# Recognition of a Variovorax biotin/lipoyl attachment domain by an antibody Fv

A surface of strands and loops poses a mixed chemical problem: nonpolar side chains lie among carboxylates and exposed peptide groups, and a binder must cover the former without stranding the latter away from water. The biotin/lipoyl attachment domain-containing protein from Variovorax presented such a site to an antibody Fv.

Target sequence: MQDIALRTPQLAAWLAGTDIGLLELRTPEGTLRLGRQGDEIIELPDEEAEPELLVIHAPSVGVFLHSHPLAAAPLVRIGEHVEAGQTVGLLKIGPLLLPVTAPQAGIVDGVHAADGLAVGFGTPLVGVHPL

Starting Fv: VH: EVQLLESGGGLVQPGGSLRLSCAASGFTVSSYSMSWVRQAPGKGLEWVSSIYRSKSEIYYADSVKGRFTISRDNSKNTLYLQMNSLRAEDTAVYYCARPRVIRYRPLTGIGVWGQGTTVTVSS VL: QAVLTQPASLSASPGASASLTCTLRSGFRVAVYVIYWYQQKPGSPPQYLLRYNSDSDKQQGSGVPSRFSGSKDASANAGILLISGLQSEDEADYYCMIYQSMRHVFGGGTKLTVL

The two are predicted to dock like this:
């Protein structure tokens, strides 16, 4: 658990207790920049890069499920951190129940398809903002 | 001071065109995802379009897709909405909108609204 | 596509509490989505009030009184805006909003009257 991006909420809470205007951390994985905007600490973009949007698409026809049929809770929520390979939904294909997985770590920024929606190949399912 | 100022509204006949402008001050428009939200007289809020920081990420409400084009001019720090093939149901106050913060798009709401510019589509 | 349903109107007395609901359409479970709330007074643009995702992930807008709070009711599939200690200036239209598919989806709004 050494990923600086995973500790962004903790770093933001720490920075809020100071009068420091900007925190920039450079790591082999990338740069994290935190700044003040009003009374809130926010993550600032890399000045030279635009963030890429990741949309996880349906790999085949099926019925998209937000949760395992036996579970009450959804597999992900917007704002939740996910790891590479983490299941973010399920695709029911006849009798099969296949995981829909995140291809890389990030923060869920959208759940595009409804629970129980019949989907086809390429249907947008879940959005992830990469770390 | 962060401000958004819309202009370009007016009276136009059905089938006509208008271009709305939103001049931003106190921040750089290219650093934020920007949106247009409209409100018909006596009605609720309706999202129209958003342009995200990535140039390839532009989204429209189904009711305006193919007729409206969102764009921005970073040198003028201005957001635009080109409205073509206008219909009576496009009559509304149009608000320019900016999120509260730059990052965590799904964790941010609209935090800054302009005063609005009125578009009336009537023969 | 998500739909957010709000009652058209609600009345309450000064000093009482008002509970404004924002119900998500079937297939869009309230536990998944962050609920944003806006206040609009006549002749003015909307203003951000707060967002609620969970008790550990919520945010009050700058200058918004603590008597405004958000919650979720999973059994009703709804976001809730609670306004306690109602004051006459709380008379306004209130809108909920979620992000879905990079779109802003607004409810139809509730007109709150303080009698």
């Amino acid at each position: 658990m050494q990923d600086i991006a995973l500790r962004t909420p903790q770093l933001a809470a720490w920075l809020a207790g100071t009068d420091i205007g900007l925190l920039e951390l450079r790591t082999p994985e990338g740069t994290l920049r935190l700044g003040r905007q009003g009374d809130e600490i926010i993550e600032l973009p890399d000045e030279e890069a635009e963030p890429e949007l990741l949309v996880i698409h349906a790999p085949s026809v099926g019925v998209f499920l937000h949760s395992h049929p036996l579970a009450a809770a959804p597999l992900v929520r917007i704002g939740e951190h996910v790891e590479a390979g983490q299941t973010v939904g399920l695709l029911k294909i006849g009798p099969l129940l296949l995981p829909v997985t995140a291809p890389q770590a990030g923060i869920v920024d959208g759940v595009h398809a409804a629970d129980g929606l019949a989907v086809g190949f390429g249907t947008p399912l879940v959005g992830v903002h990469p770390l | 001071e962060v401000q958004l100022l819309e202009s370009g509204g007016g009276l136009v006949q059905p089938g006509g065109s208008l271009r709305l402008s939103c001049a931003a001050s106190g921040f750089t428009v290219s650093s934020y995802s920007m949106s247009w939200v409209r409100q018909a007289p006596g009605k609720g809020l309706e999202w129209v379009s958003s342009i995200y920081r990535s140039k390839s990420e532009i989204y429209y409400a189904d009711s305006v897709k193919g007729r409206f084009t969102i764009s921005r001019d970073n040198s003028k720090n201005t957001l635009y909405l080109q409205m073509n093939s206008l219909r009576a149901e496009d009559t509304a106050v149009y608000y320019c909108a900016r999120p509260r913060v730059i990052r965590y798009r799904p964790l941010t709401g609209i935090g800054v609204w302009g005063q609005g510019t009125t578009v009336t589509v009537s023969s | 596509q998500a739909v957010l349903t709000q009652p058209a109107s609600l009345s309450a007395s000064p000093g009482a509490s008002a509970s404004l609901t924002c119900t998500l359409r079937s297939g869009f479970r309230v536990a998944v989505y962050v609920i944003y709330w806006y206040q609009q007074k006549p002749g003015s643009p909307p203003q951000y009030l707060l967002r609620y995702n969970s008790d550990s992930d919520k945010q009050q807008g700058s200058g918004v009184p603590s008597r405004f709070s958000g919650s979720k009711d999973a059994s009703a599939n709804a976001g809730i805006l609670l306004i306690s200690g109602l004051q006459s200036e709380d008379e306004a239209d209130y809108y909920c909003m979620i992000y879905q598919s990079m779109r802003h989806v607004f409810g139809g709004g509730t007109k709150l009257t303080v009698l």

All structures and binding effects were predicted by computation, and none was measured. Numbering is sequential along each chain; binder residues carry VH or VL, and unprefixed residues belong to the target. Each trial modified the best design so far, called the template.

At the start, the first VL hypervariable loop lay across Pro74, Ile78, Val111 and Ala114, and the third reached Leu53 and His112. VH mainly engaged the stretch from Gln37 to Pro51.

## Trial 1: VH Y32A and VL S101G

When edited by VH Y32A and VL S101G, the Fv was predicted to bind more strongly. Truncating VH Tyr32 removed its hydrogen bond to Gln37. VL Ser101 had packed against and hydrogen-bonded to His112; in the shifted pose, glycine bonded to Val111, backbone to backbone. Losing this side chain may have let the main chains approach, although neither mutation was tested alone. Both entered the template.

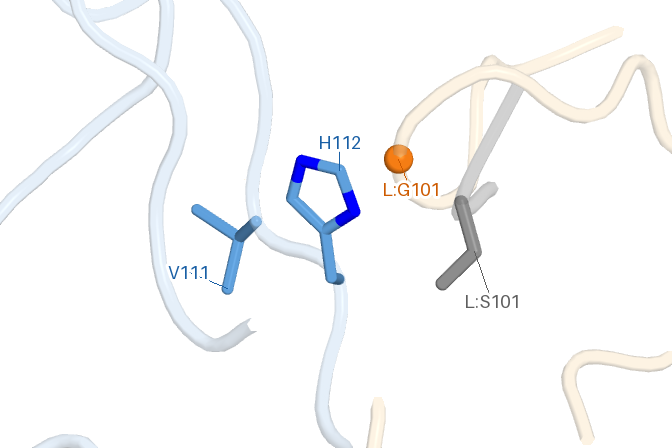
VL S101G with target Val111 and His112, showing the old side chain in gray, the new in orange and target residues in blue. Throughout, dashed lines are the polar contacts of just the one model drawn; the description keeps to bonds found in a majority of the models.

## Trial 2: VH P106G and VL V32L/Y33F

VH P106G with VL V32L/Y33F made a far looser predicted binder than the template. VH Pro106 had rested on Leu53, VL Val32 on Pro74 and Val111, and VL Tyr33 on Ile78 and Val111. The variant could not be placed reliably. Phenylalanine lacks the hydroxyl that had bonded to the Val111 backbone, but a larger leucine or a more flexible VH loop could also have contributed.

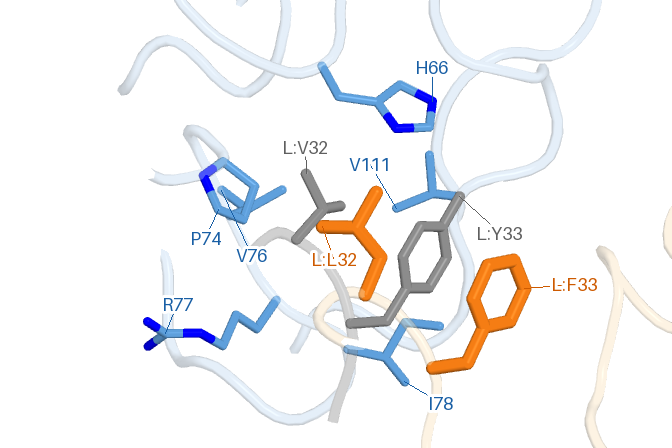
VL V32L/Y33F with target Pro74, Ile78, Val111 and their neighbours.

## Trial 3: VL Y33V

With the template as baseline, VL Y33V sharply lowered predicted affinity. No dependable pose emerged. Valine was probably too short to replace the ring against Ile78 and Val111, and its side chain could not hydrogen-bond to the Val111 backbone.

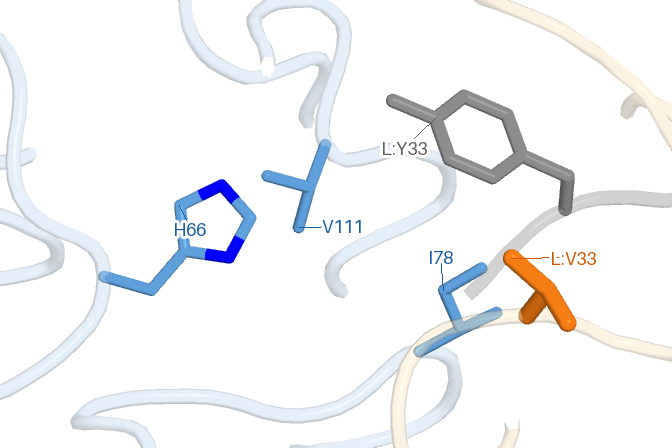
VL Y33V with target His66, Ile78 and Val111.

## Trial 4: VL A31D

Carrying VL A31D, the Fv was expected to bind better than the template. Alanine had only grazed Pro74 and Arg77, whereas aspartate packed against Pro74 as the pose adjusted. A negative charge near Arg77 may also have helped, although no salt bridge appeared. The mutation was kept.

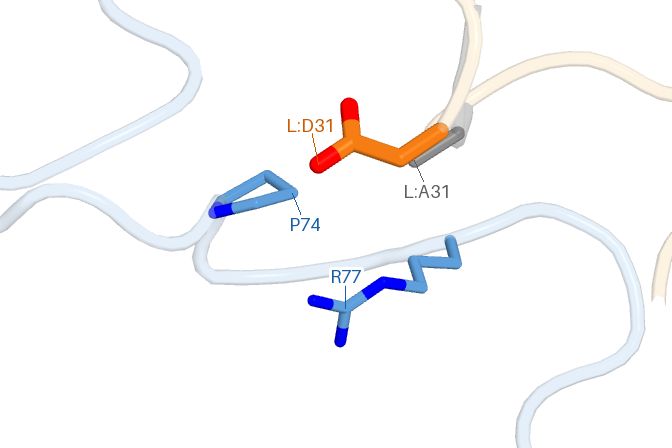
VL A31D with target Pro74 and Arg77.

## Trial 5: VL M102K

Once VL M102K was introduced, the computed interaction weakened greatly. Methionine had lain against Leu53, and the lysine variant had no well-defined placement. Both side chains are long and flexible, so the likely penalty was bringing a charge into nonpolar surroundings.

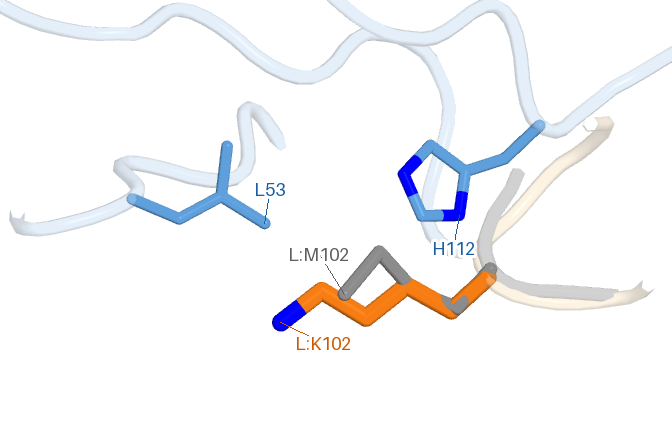
VL M102K, laid onto the template's pose, with target Leu53 and His112.

## Trial 6: VL F28H

Next to the template, the VL F28H variant was predicted to bind far worse. Phenylalanine had covered Ala114; with histidine, the binding geometry became uncertain. The smaller, more polar ring was presumably a poor partner for a methyl group, or a poorer support for its own loop.

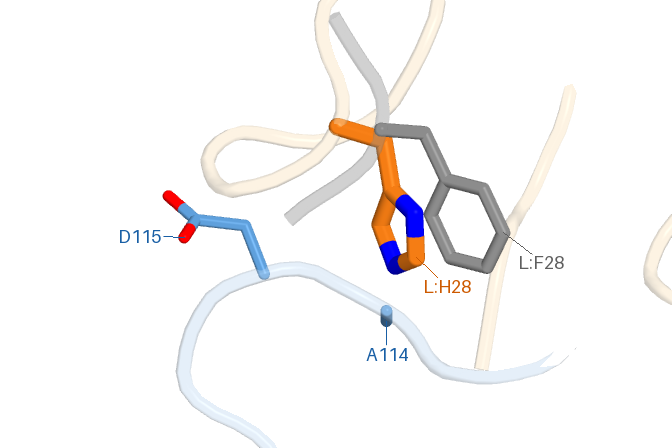
VL F28H, laid onto the template's pose, with target Ala114 and Asp115.

## Trial 7: VL R29L/V32Q/G101Y

When edited by VL R29L/V32Q/G101Y, the Fv was expected to bind much less strongly. Leucine could not reproduce the hydrogen bond from VL Arg29 to the Ala72 backbone. Glutamine put an amide where VL Val32 had met Pro74 and Val111, and tyrosine added bulk where VL Gly101 had bonded to Val111. Each was a plausible liability, but no trustworthy pose distinguished among them.

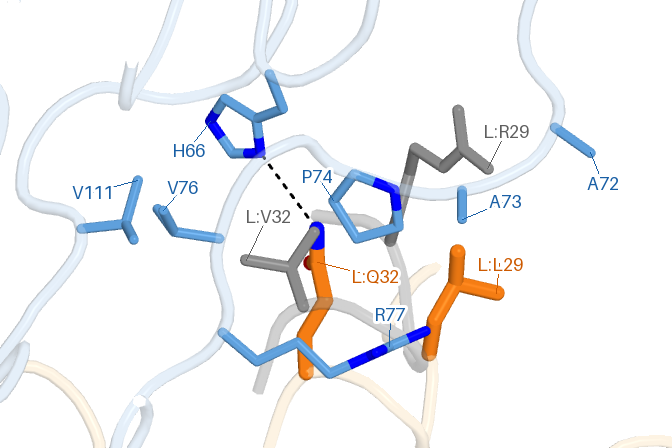
VL R29L/V32Q with target Ala72, Pro74, Val111 and their neighbours.

## Trial 8: VH V101S/P106F and VL Q100Y

VH V101S/P106F with VL Q100Y made a tighter predicted binder. VL Gln100 had only brushed Val111 and His112, whereas tyrosine lay against His112 and Ala113. At VH 106, phenylalanine exchanged proline's Pro51 contact for Leu53 and retained Asp109. VH 101 made no lasting contact before or after.

The pose moved: VH Ser31 and VH Arg53 bonded to the Glu50 backbone, and VH Tyr52 met Leu53 as VL Met102 left it. Broader aromatic packing may have helped, but no single mutation could be credited. All three were carried forward.

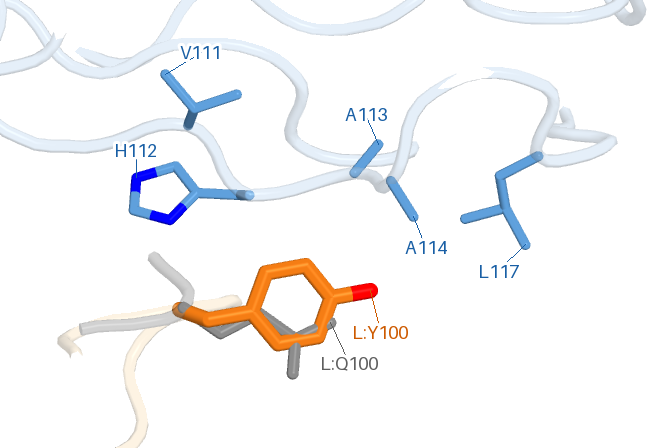
VL Q100Y with target Val111, His112, Ala113, Ala114 and Leu117.

## Trial 9: VH F27M/A32V and VL Y100W

Against the template, VH F27M/A32V with VL Y100W greatly lowered computed affinity. Tryptophan kept the His112 packing and bonded to its backbone, but gave up Ala113. VH 27 still lacked steady target contact, and VH 32 still skimmed Glu50. Although VL gained hydrogen bonds to Ser67 and Arg77, VH Arg105 lost its Glu50 salt bridge and its bond to the Pro51 backbone, suggesting an indirect cost.

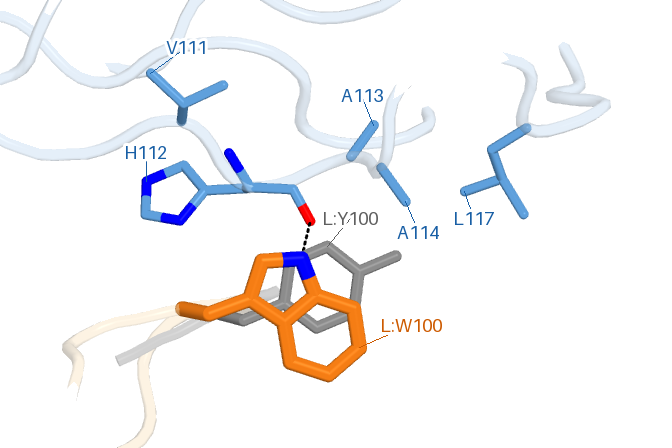
VL Y100W with target Val111, His112, Ala113, Ala114 and Leu117.

## Trial 10: VH R53H/L107I

Carrying VH R53H/L107I, the Fv was predicted to bind worse than the template. Histidine stayed against Glu50 without arginine's hydrogen bonds, and isoleucine lost leucine's packing against target Ile107 and Asp109. Other VH contacts with Pro51 and Leu53 also disappeared. Shorter reach and altered branching may both have mattered.

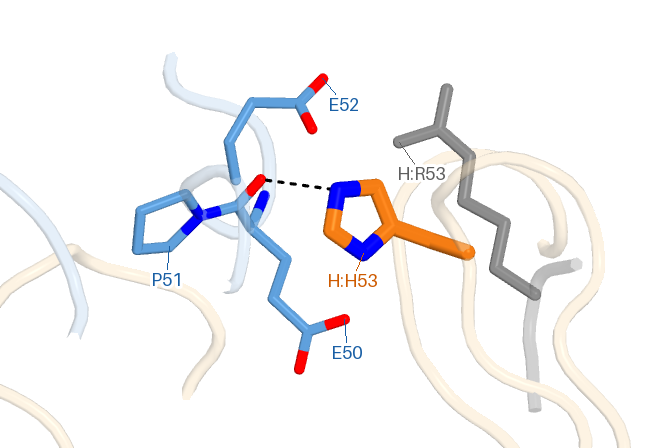
VH R53H with target Glu50, Pro51 and Glu52.

## Trial 11: VH E57Y and VL D31G/V32L

Once VH E57Y and VL D31G/V32L were introduced, the modelled interaction weakened markedly. VH 57 remained against Leu53, while glycine at VL 31 gave up Pro74. VL Leu32 touched His66, Pro74 and Arg77 but lacked valine's Val111 packing and backbone bond to Ile78. Neighbouring VL Tyr33 lost its Ile78 packing and Val111 hydrogen bond, suggesting that the loop had been unseated.

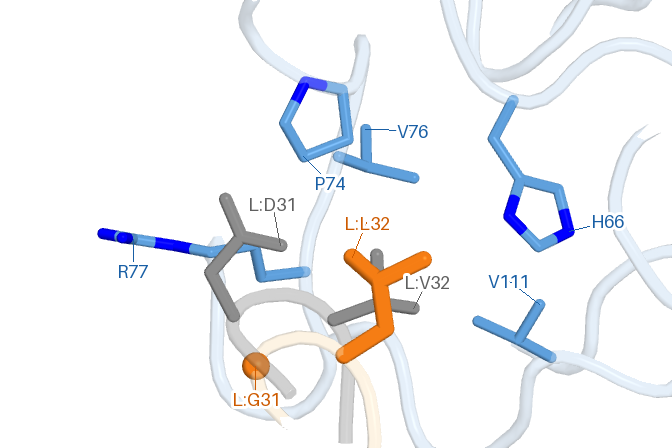
VL D31G/V32L with target His66, Pro74, Val76, Arg77 and Val111.

## Trial 12: VL V32I/Y33S

Next to the template, the VL V32I/Y33S variant was computed to bind far worse. Isoleucine preserved valine's contacts and added His66 and Arg77. Serine, however, replaced tyrosine's packing and hydrogen bond with a glancing contact at Ile78, and VL Phe28 left Ala114. As in trial 3, the missing tyrosine was the likely cause.

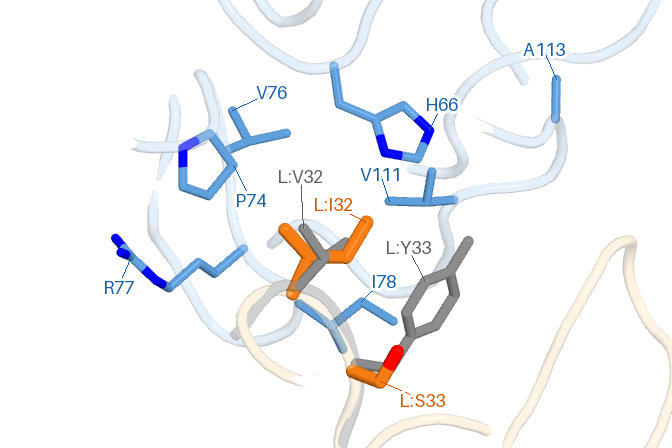
VL V32I/Y33S with target His66, Pro74, Ile78, Val111 and their neighbours.

## Trial 13: VH R103F/F106L and VL G101L

When edited by VH R103F/F106L and VL G101L, the Fv was predicted to bind far less strongly. VH Arg103 had made only marginal contacts, VH Phe106 had covered Leu53 and Asp109, and the VL Gly101 backbone had bonded to His112. The variant's placement was unresolved. Crowding at VL 101 would fit trial 7, but neither trial isolated it.

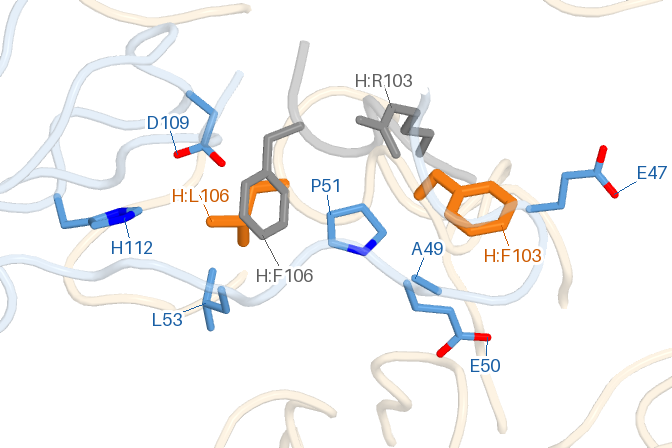
VH R103F/F106L with target Glu50, Pro51, Leu53, Asp109 and their neighbours.

## Trial 14: VH S101V/T108H and VL Y100Q

VH S101V/T108H with VL Y100Q made a tighter predicted binder than the template. Neither VH position had held a steady contact. In the shifted pose, VH Val101 packed against Glu50, and VH His108 packed against and hydrogen-bonded to Asp109. VL Gln100 kept the His112 packing and traded Ala113 for a bond to the His112 backbone.

Elsewhere, VH Ser33 bonded to Glu50 and VH Arg105 to the Gly79 backbone, while VH Ile102 and VH Tyr104 lost some packing. Better pairing of the target's carboxylates may have contributed. All three mutations were kept, two of them restoring starting residues.

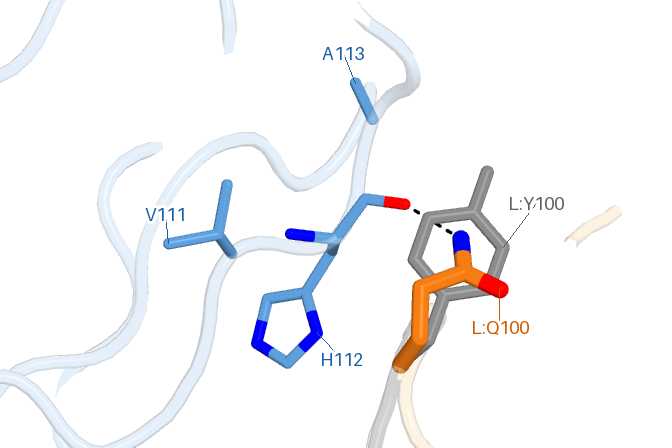
VL Y100Q, with the earlier binder laid onto the new pose, beside target Val111, His112 and Ala113.

## What the target favored

The best design came from trial 14 and was predicted to bind far better than the start, from which it differed by VH Y32A/P106F/T108H and VL A31D/S101G.

Final Fv: VH: EVQLLESGGGLVQPGGSLRLSCAASGFTVSSASMSWVRQAPGKGLEWVSSIYRSKSEIYYADSVKGRFTISRDNSKNTLYLQMNSLRAEDTAVYYCARPRVIRYRFLHGIGVWGQGTTVTVSS VL: QAVLTQPASLSASPGASASLTCTLRSGFRVDVYVIYWYQQKPGSPPQYLLRYNSDSDKQQGSGVPSRFSGSKDASANAGILLISGLQSEDEADYYCMIYQGMRHVFGGGTKLTVL

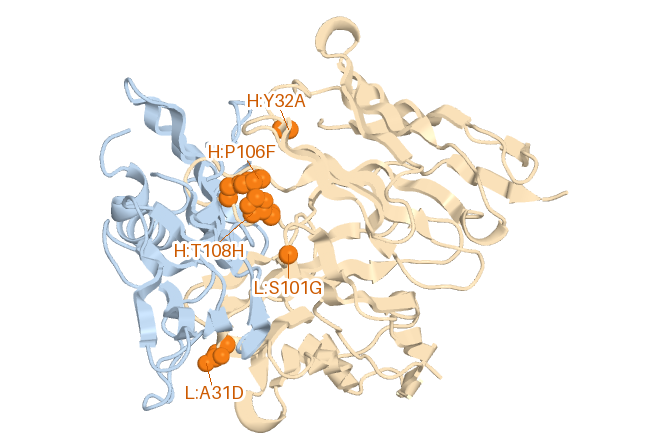
The final complex, with the target pale blue, the binder pale orange and side chains that differ from the start as orange spheres.

The predictions favored closely fitted nonpolar groups on VL, most clearly phenylalanine at 28 against Ala114, tyrosine at 33 across Ile78 and Val111, and methionine at 102, which finally lay against Val55 and His112. Aspartate was preferred to alanine at VL 31. Combined mutations also supported valine at VL 32 and glycine at VL 101, both hydrogen-bonding through their backbones, while VL 100 accommodated glutamine or tyrosine.

On VH, where no mutation was isolated, the predictions favored hydrogen-bond donors facing acidic residues: VH Ser33 at Glu50, VH Arg53 at Glu50 and Glu52, and VH His108 at Asp109. VH Phe106 and VH Leu107 supplied the adjacent packing. The changes to avoid were small replacements for VL Tyr33, a polar ring at VL 28, a positive charge at VL 102 and, less certainly, added bulk at VL 32 or VL 101.